# Side-chain replacements in an antibody Fv against a death-on-curing toxin

The target is a death-on-curing family toxin of a type II toxin-antitoxin system from Coriobacteriia.

Target sequence: MIRPIEPLDKETILEIHRRKIAHFGGLDGVRDEGLLEAALAQPWQGFGGTELYPSIEEKAARLGYEVISQHPFADGNKRTGAAVIGVLLRAHGYRFKPRTEEFYDMVYGIADGSKSYDDLVSFVRANALR

Its site combines a loop from P4 to P7, helical residues E37, L40 and A41, and a glycine-rich loop from W44 to E51.

Starting Fv: VH: QVQLQQSGAELVRPGTSVKISCKASGYAIRFYWIGWVKQRPGHGLEWIGDIFLFNGNTNYNEKFKGKATLTADTSSSTAYMQLSSLTSEDSAVYFCATGRGGLAYWGQGTTLTVSS VL: DIQMTQSSSSFSVSLGDRTTITCKASEDIDSKVAWFQQKPGNAPRLLISGAGTLQTGVPSRFSGSGSGKDYTLSITSLQTEDVATYYCQQLKRPPSTFGGGTKLEIK

Modelled complex:
Amino acid sequence: MIRPIEPLDKETILEIHRRKIAHFGGLDGVRDEGLLEAALAQPWQGFGGTELYPSIEEKAARLGYEVISQHPFADGNKRTGAAVIGVLLRAHGYRFKPRTEEFYDMVYGIADGSKSYDDLVSFVRANALR
Amino acid sequence: QVQLQQSGAELVRPGTSVKISCKASGYAIRFYWIGWVKQRPGHGLEWIGDIFLFNGNTNYNEKFKGKATLTADTSSSTAYMQLSSLTSEDSAVYFCATGRGGLAYWGQGTTLTVSS
Amino acid sequence: DIQMTQSSSSFSVSLGDRTTITCKASEDIDSKVAWFQQKPGNAPRLLISGAGTLQTGVPSRFSGSGSGKDYTLSITSLQTEDVATYYCQQLKRPPSTFGGGTKLEIK
Repeated sequence: MIRPIEPLDKETILEIHRRKIAHFGGLDGVRDEGLLEAALAQPWQGFGGTELYPSIEEKAARLGYEVISQHPFADGNKRTGAAVIGVLLRAHGYRFKPRTEEFYDMVYGIADGSKSYDDLVSFVRANALR
Repeated sequence: QVQLQQSGAELVRPGTSVKISCKASGYAIRFYWIGWVKQRPGHGLEWIGDIFLFNGNTNYNEKFKGKATLTADTSSSTAYMQLSSLTSEDSAVYFCATGRGGLAYWGQGTTLTVSS
Repeated sequence: DIQMTQSSSSFSVSLGDRTTITCKASEDIDSKVAWFQQKPGNAPRLLISGAGTLQTGVPSRFSGSGSGKDYTLSITSLQTEDVATYYCQQLKRPPSTFGGGTKLEIK
């Protein structure tokens, strides 16, 4: 049986964030609880039995994009957003090993507004391997 | 795979409220939107709204805002629809339904009769 | 809101015949349409999603087609168990809306 795509639960993203802060520094904690909840829910938007982001690539990109762009954490939003993309893809049987410089440029581009969600989805599709 | 079990038929008086339940089960069921559909004889199917079992987020058909209130109990994977200020126009069969890429799974329906 | 119009409310058809049921949207819905079969006393059954994707367990005599505003459900070699009411549903944007239904009857 093919497993359905599962949301990343809040405790998991909080643990990813704590680990990134512990390793790279910065202020711990959630800056805006409502934005964090919205980011976790955004990949699952839909209506009437349909989904806006049906594939795992789209969902991973949506979650990463929201974390990077909406800043739910006090610090480490870029690092955490980048990490959750990989975590979600690996949980669903993919390897995600983009070139470090390219991924860095993508993440910063999302943070400064020069890269879109569509740019991120294309990047994830090009770098997610089964 | 997914199964939806609805609460039983209701006979109620005008001006009252009623709450219909939809207990969902299945693999990863908390990650599904539960939709609600109204069917009156001769009036076809109307989408009322849907609710995400994971966090309780809702989408409503504007026509049913103020009439229908959707809630969920995430621990029991049960969705609820409350219908308020009931009139004879609310007499119908109400279905819950869910799926990915379409409404593939339906409850058995709950008949509501609003009678003076 | 997007209106979904099923031009015929009922058809009388002979067993074994081919029949088509049409559904017209008030605007382009980009093939975001589903088709349902409903028999009295039962919940609707999803037959087709995405205009043409046949659901598991649905007989191959059912098919869907169309684009833009105009969509059809086709049944080849009509069987007695196909006597039912058929609904289309648009999934392009909220609120999701259904057609008024088309009832198939046997001559």

Numbering is sequential along each chain. Binder residues are labelled heavy or light, and the rest are the target's. All structures and binding changes are computed, not measured in the lab. Each mutant is compared with the parent, the best design so far.

## Light P to Y at position 94

As a result of light P to Y at position 94, predicted affinity drops. The CDR-L3 proline rests against F47, while the tyrosine mutant cannot be placed reliably. A compact ring that restrains the backbone may suit this spot better.

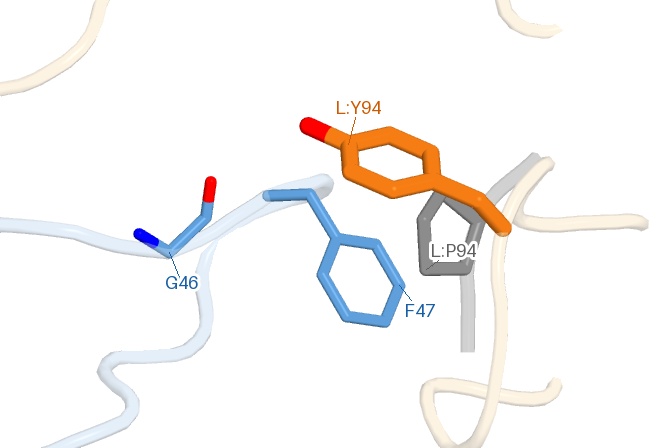
Light P to Y at position 94, laid onto the parent's pose near G46 and F47, with the old side chain gray, the new orange and the target blue. Here and below, any dashes link polar atoms that lie close in one sampled model; some don't hold up in repeat predictions, and the text doesn't count them.

## Heavy G to K at position 102

Computed against the parent, heavy G to K at position 102 is strongly negative for binding. This CDR-H3 glycine makes a main-chain hydrogen bond with G49. The mutant's pose is uncertain, but such a close approach probably leaves no room for lysine.

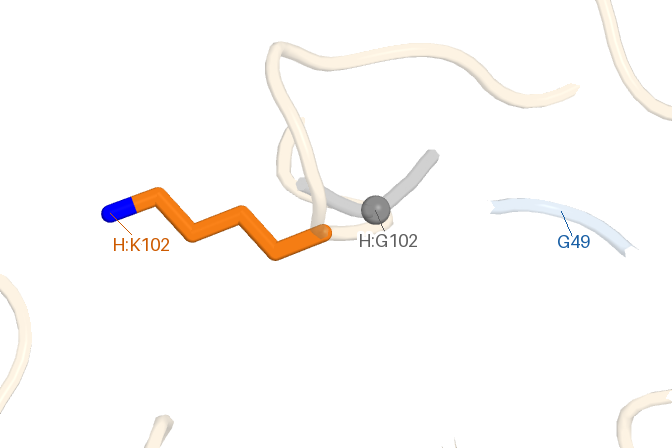
Heavy G to K at position 102, with G49.

## Light R to K at position 93

Judged against the parent, light R to K at position 93 confers essentially no change in predicted binding. Both cationic side chains only graze F47, and the parent stays.

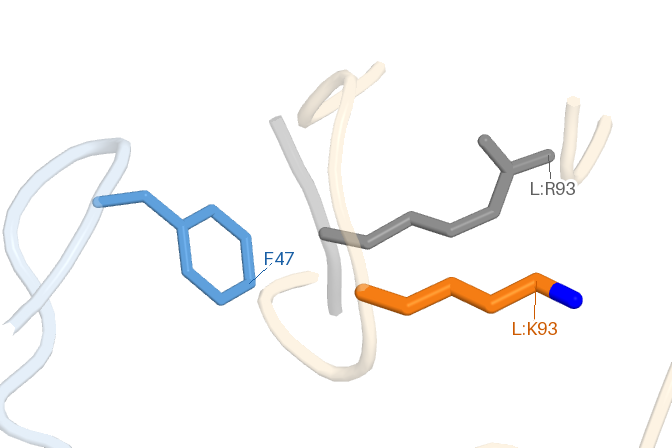
Light R to K at position 93, with F47.

## Heavy 99 to N, light 89 to N, light 94 to F

With heavy G to N at position 99, light Q to N at 89 and light P to F at 94, modelled affinity falls sharply. In the parent, heavy G99 brushes G49, light Q89 hydrogen-bonds to the G48 backbone, and light P94 meets F47. The shorter amide might not reach G48, but no dependable pose emerges and the replacements cannot be separated.

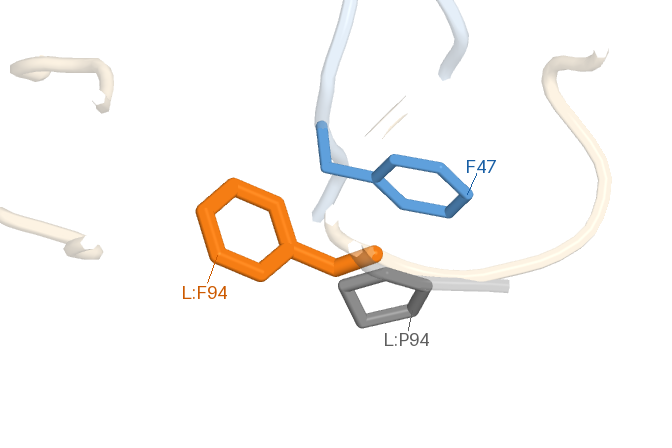
Light P to F at position 94, laid onto the parent's pose beside F47.

## Heavy 50 to S, heavy 55 to S, light 91 to F

Given heavy D to S at position 50, heavy N to S at 55 and light L to F at 91, the model expects greatly diminished binding. Heavy D50 lies against F47 and hydrogen-bonds to the G48 backbone, light L91 covers G48 and T50, and heavy N55 skims A41. Two contacts around G48 are thus altered together, though the mutant's unresolved placement leaves the cause open.

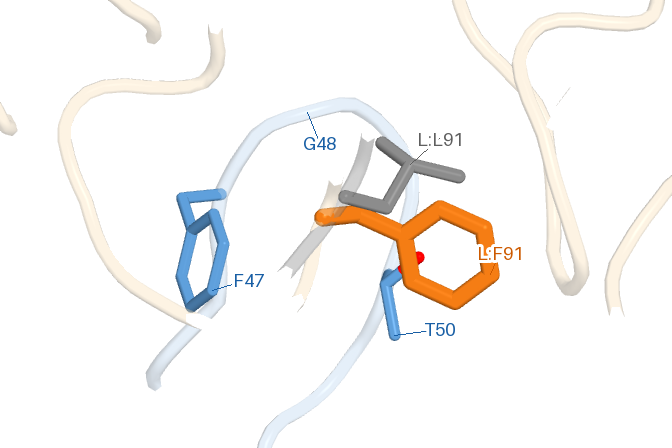
Light L to F at position 91, with F47, G48 and T50.

## Heavy D to Y at position 50

As a result of heavy D to Y at position 50 alone, predicted affinity declines. The mutant does not dock convincingly. Tyrosine is probably too large to reproduce the CDR-H2 aspartate's hydrogen bond to G48.

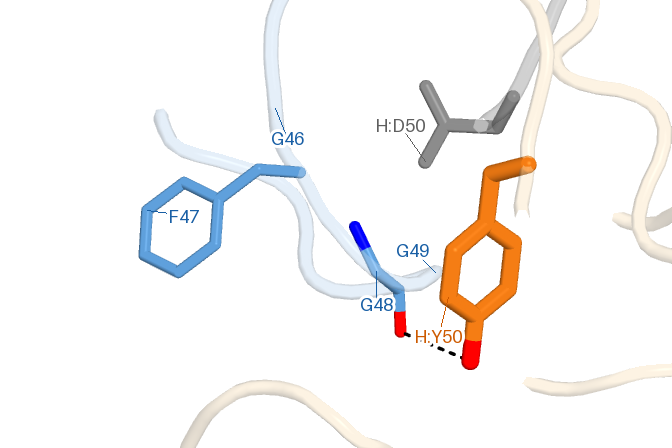
Heavy D to Y at position 50, with G46 through G49.

## Heavy A to L at position 28

Computed against the parent, heavy A to L at position 28 is positive for binding. The CDR-H1 alanine makes no lasting contact, whereas leucine reaches E6 and P7, plausibly burying the proline's nonpolar ring. This mutant becomes the parent.

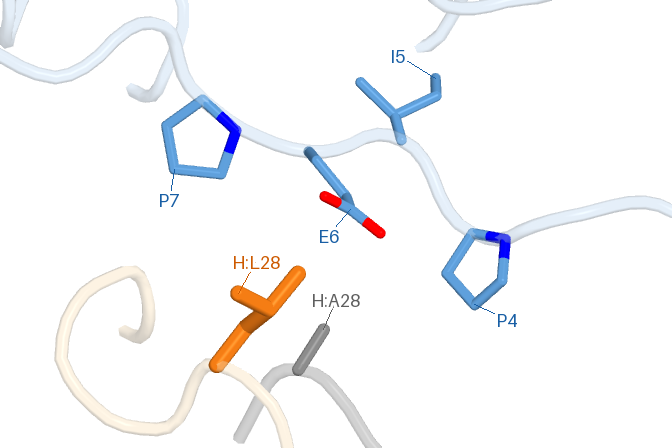
Heavy A to L at position 28, with P4 through P7.

## Heavy F to L at position 52

Judged against the parent, heavy F to L at position 52 confers weaker predicted binding. The CDR-H2 phenylalanine sits against A41 and W44, while leucine loses W44 and only grazes A41. The ring's reach seems to matter.

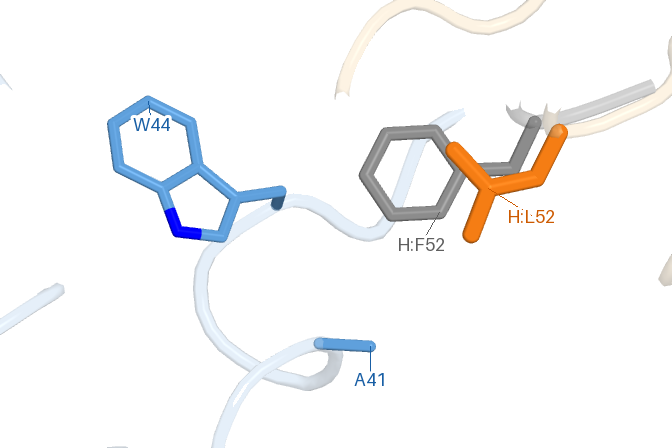
Heavy F to L at position 52, with A41 and W44.

## Light R to W at position 93

With light R to W at position 93, modelled affinity stays about where it was. Even an indole only skims F47, as arginine does, so the parent is kept.

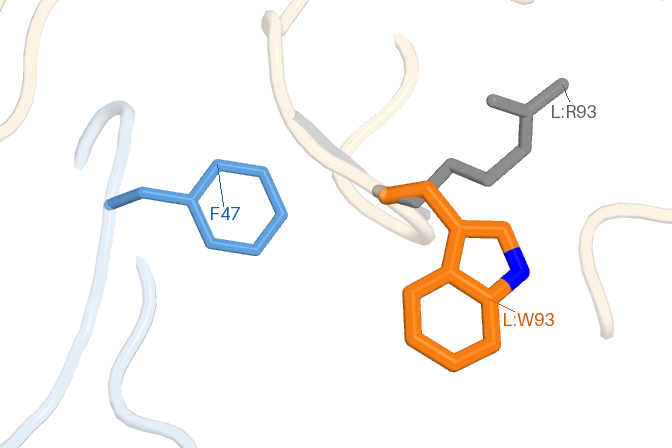
Light R to W at position 93, with F47.

## Heavy 50 to E, heavy 101 to K, light 94 to E

Given heavy D to E at position 50, heavy G to K at 101 and light P to E at 94, the model expects much poorer binding. The original residues flank F47 through G49, with heavy G101 just brushing G49. Longer, charged side chains may crowd this loop, but the pose is unreliable and no single replacement can be blamed.

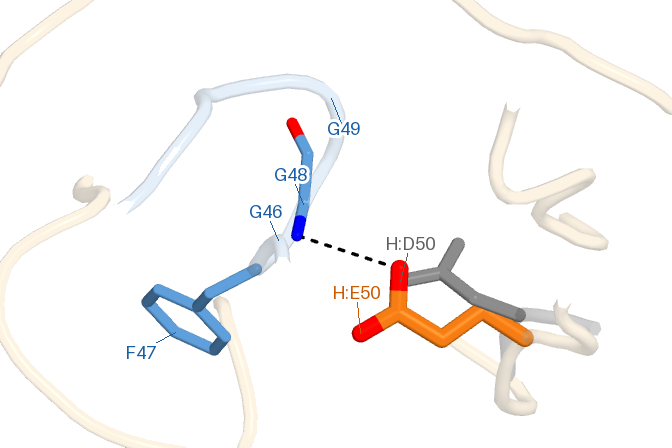
Heavy D to E at position 50, with G46 through G49.

## Heavy 31 to N, heavy 101 to S, light 91 to S

As a result of heavy F to N at position 31, heavy G to S at 101 and light L to S at 91, predicted affinity decreases. Heavy N31 keeps P7 and hydrogen-bonds to the I5 backbone, but gives up W44. Light S91 keeps T50 and trades G48 for F47, while heavy S101 still only grazes G49.

Elsewhere, heavy W47 gains F47, but heavy L28 loses P7 and heavy F54 loses A41. The new hydrogen bond apparently does not repay the lost nonpolar packing.

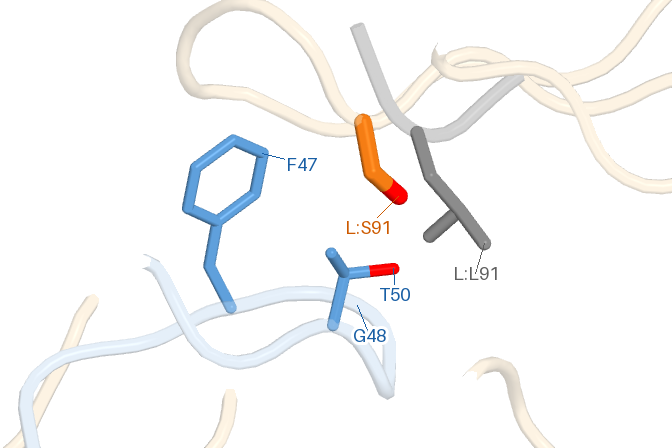
Light L to S at position 91, with F47, G48 and T50.

## Heavy 103 to Y, light 31 to G, light 92 to R

Computed against the parent, heavy L to Y at position 103 with light S to G at 31 and light K to R at 92 is strongly positive for binding. Heavy Y103 covers G48 and G49 as leucine does, light 31 remains without steady contact, and light 92 still only brushes F47. Heavy W33 gains contact with G46.

A flat ring may suit the exposed glycine backbone, but the contacts hardly explain so large a gain, and no replacement is tested alone. All three enter the parent.

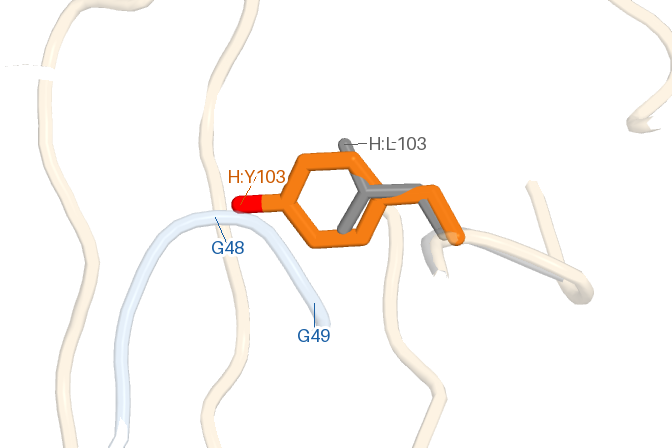
Heavy L to Y at position 103, with G48 and G49.

## Heavy F to W at position 31

Judged against the parent, heavy F to W at position 31 confers improved predicted binding. Both rings bridge P7 and W44, and the indole may simply fit between them better. Tryptophan is carried forward.

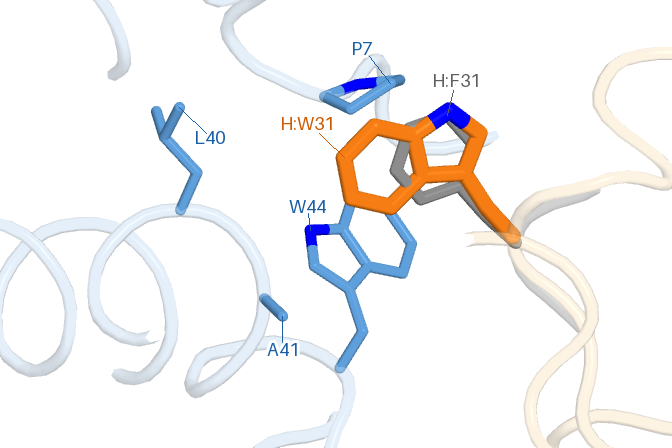
Heavy F to W at position 31, with P7, L40, A41 and W44.

## Heavy L to I at position 28

With heavy L to I at position 28, modelled affinity holds roughly level. Isoleucine drops E6 but keeps P7, suggesting that the proline is the useful contact. Leucine stays.

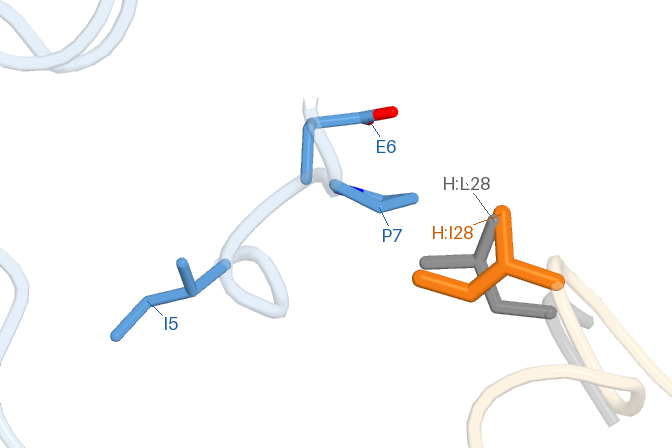
Heavy L to I at position 28, with I5, E6 and P7.

## Heavy W to M at position 31

Given heavy W to M at position 31, the model expects essentially unaltered binding. Methionine also spans P7 and W44, while heavy R100 gains a main-chain hydrogen bond with G49 and a salt bridge with E51. Aromaticity seems dispensable here, although those gains could mask a cost. The parent retains tryptophan.

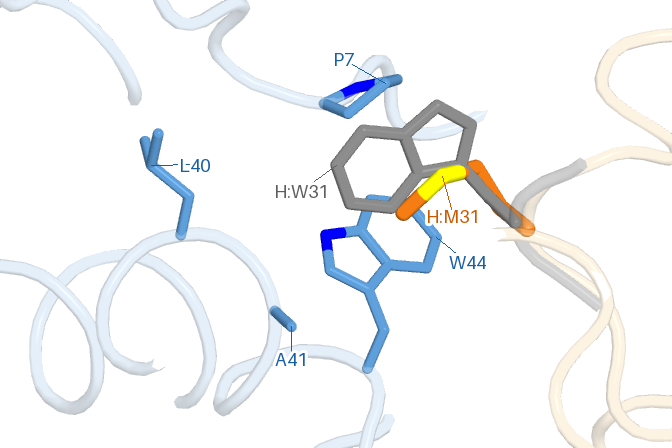
Heavy W to M at position 31, with P7, L40, A41 and W44.

## Heavy 52 to L, heavy 100 to S, light 91 to K

As a result of heavy F to L at position 52, heavy R to S at 100 and light L to K at 91, much predicted affinity is lost. Heavy L52 again abandons W44. Heavy R100 lies against W44 and E51 and shares a main-chain hydrogen bond with E51, whereas serine merely skims G49 and E51. Light K91 keeps T50 but loses G48, and heavy W31 picks up L40.

Uncovering W44 is a likely cost, though only the replacement at heavy 52 has been tested alone.

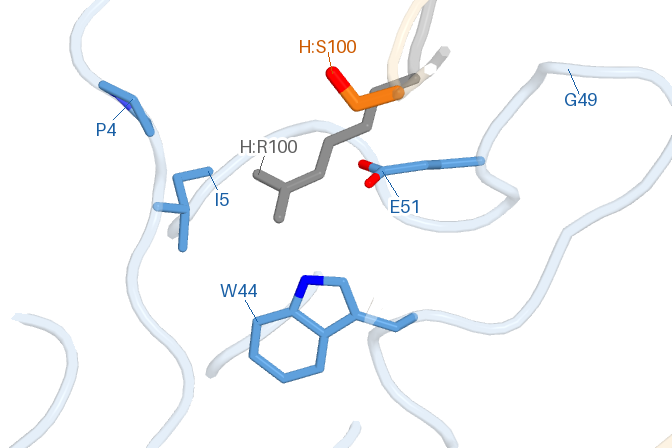
Heavy R to S at position 100, with P4, I5, W44, G49 and E51.

## Light R to V at position 93

Computed against the parent, light R to V at position 93 is about flat for binding. Valine too only grazes F47, and a new main-chain hydrogen bond between heavy R100 and G49 brings no clear benefit. Arginine stays.

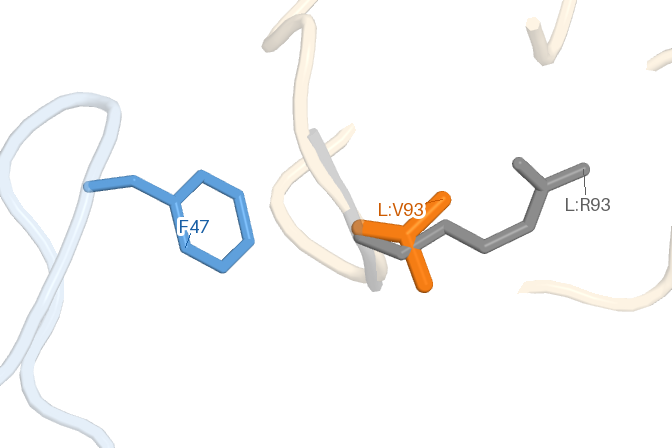
Light R to V at position 93, with F47.

## The final design and what the target wants

The best design carries heavy L28, W31 and Y103 with light G31 and R92. Its interface is confidently modelled, and it is predicted to bind far better than the start.

Final Fv: VH: QVQLQQSGAELVRPGTSVKISCKASGYLIRWYWIGWVKQRPGHGLEWIGDIFLFNGNTNYNEKFKGKATLTADTSSSTAYMQLSSLTSEDSAVYFCATGRGGYAYWGQGTTLTVSS VL: DIQMTQSSSSFSVSLGDRTTITCKASEDIDGKVAWFQQKPGNAPRLLISGAGTLQTGVPSRFSGSGSGKDYTLSITSLQTEDVATYYCQQLRRPPSTFGGGTKLEIK

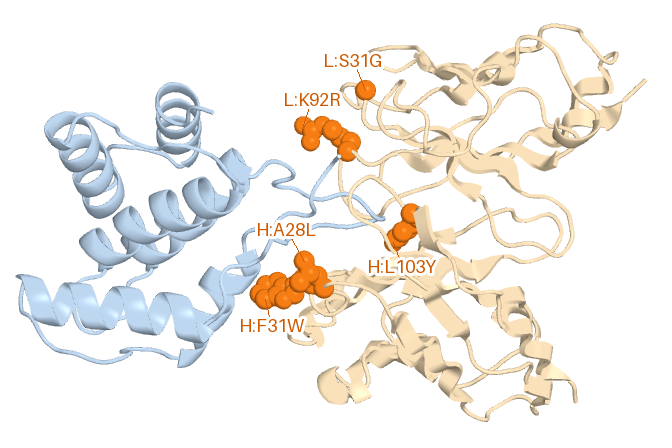
The final complex, with the target pale blue, the binder pale orange and side chains that differ from the start as orange spheres.

The predictions favor nonpolar cover for P7 and W44: leucine or isoleucine at heavy 28, tryptophan or methionine at heavy 31, and phenylalanine at heavy 52. Heavy R100, against W44 and E51, also looks worth keeping.

Along the glycine-rich loop, they favor a close fit with backbone hydrogen bonds, supplied by heavy W33, D50, N59 and G102 and light Q89. Light L91 and P94 pack around these, as does heavy Y103, whose support comes only in combination with light G31 and R92. Light 93 tolerates varied chemistry without gain.

The predictions argue against bulky side chains at heavy 50, heavy 102 or light 94, and against replacements that pull away from W44.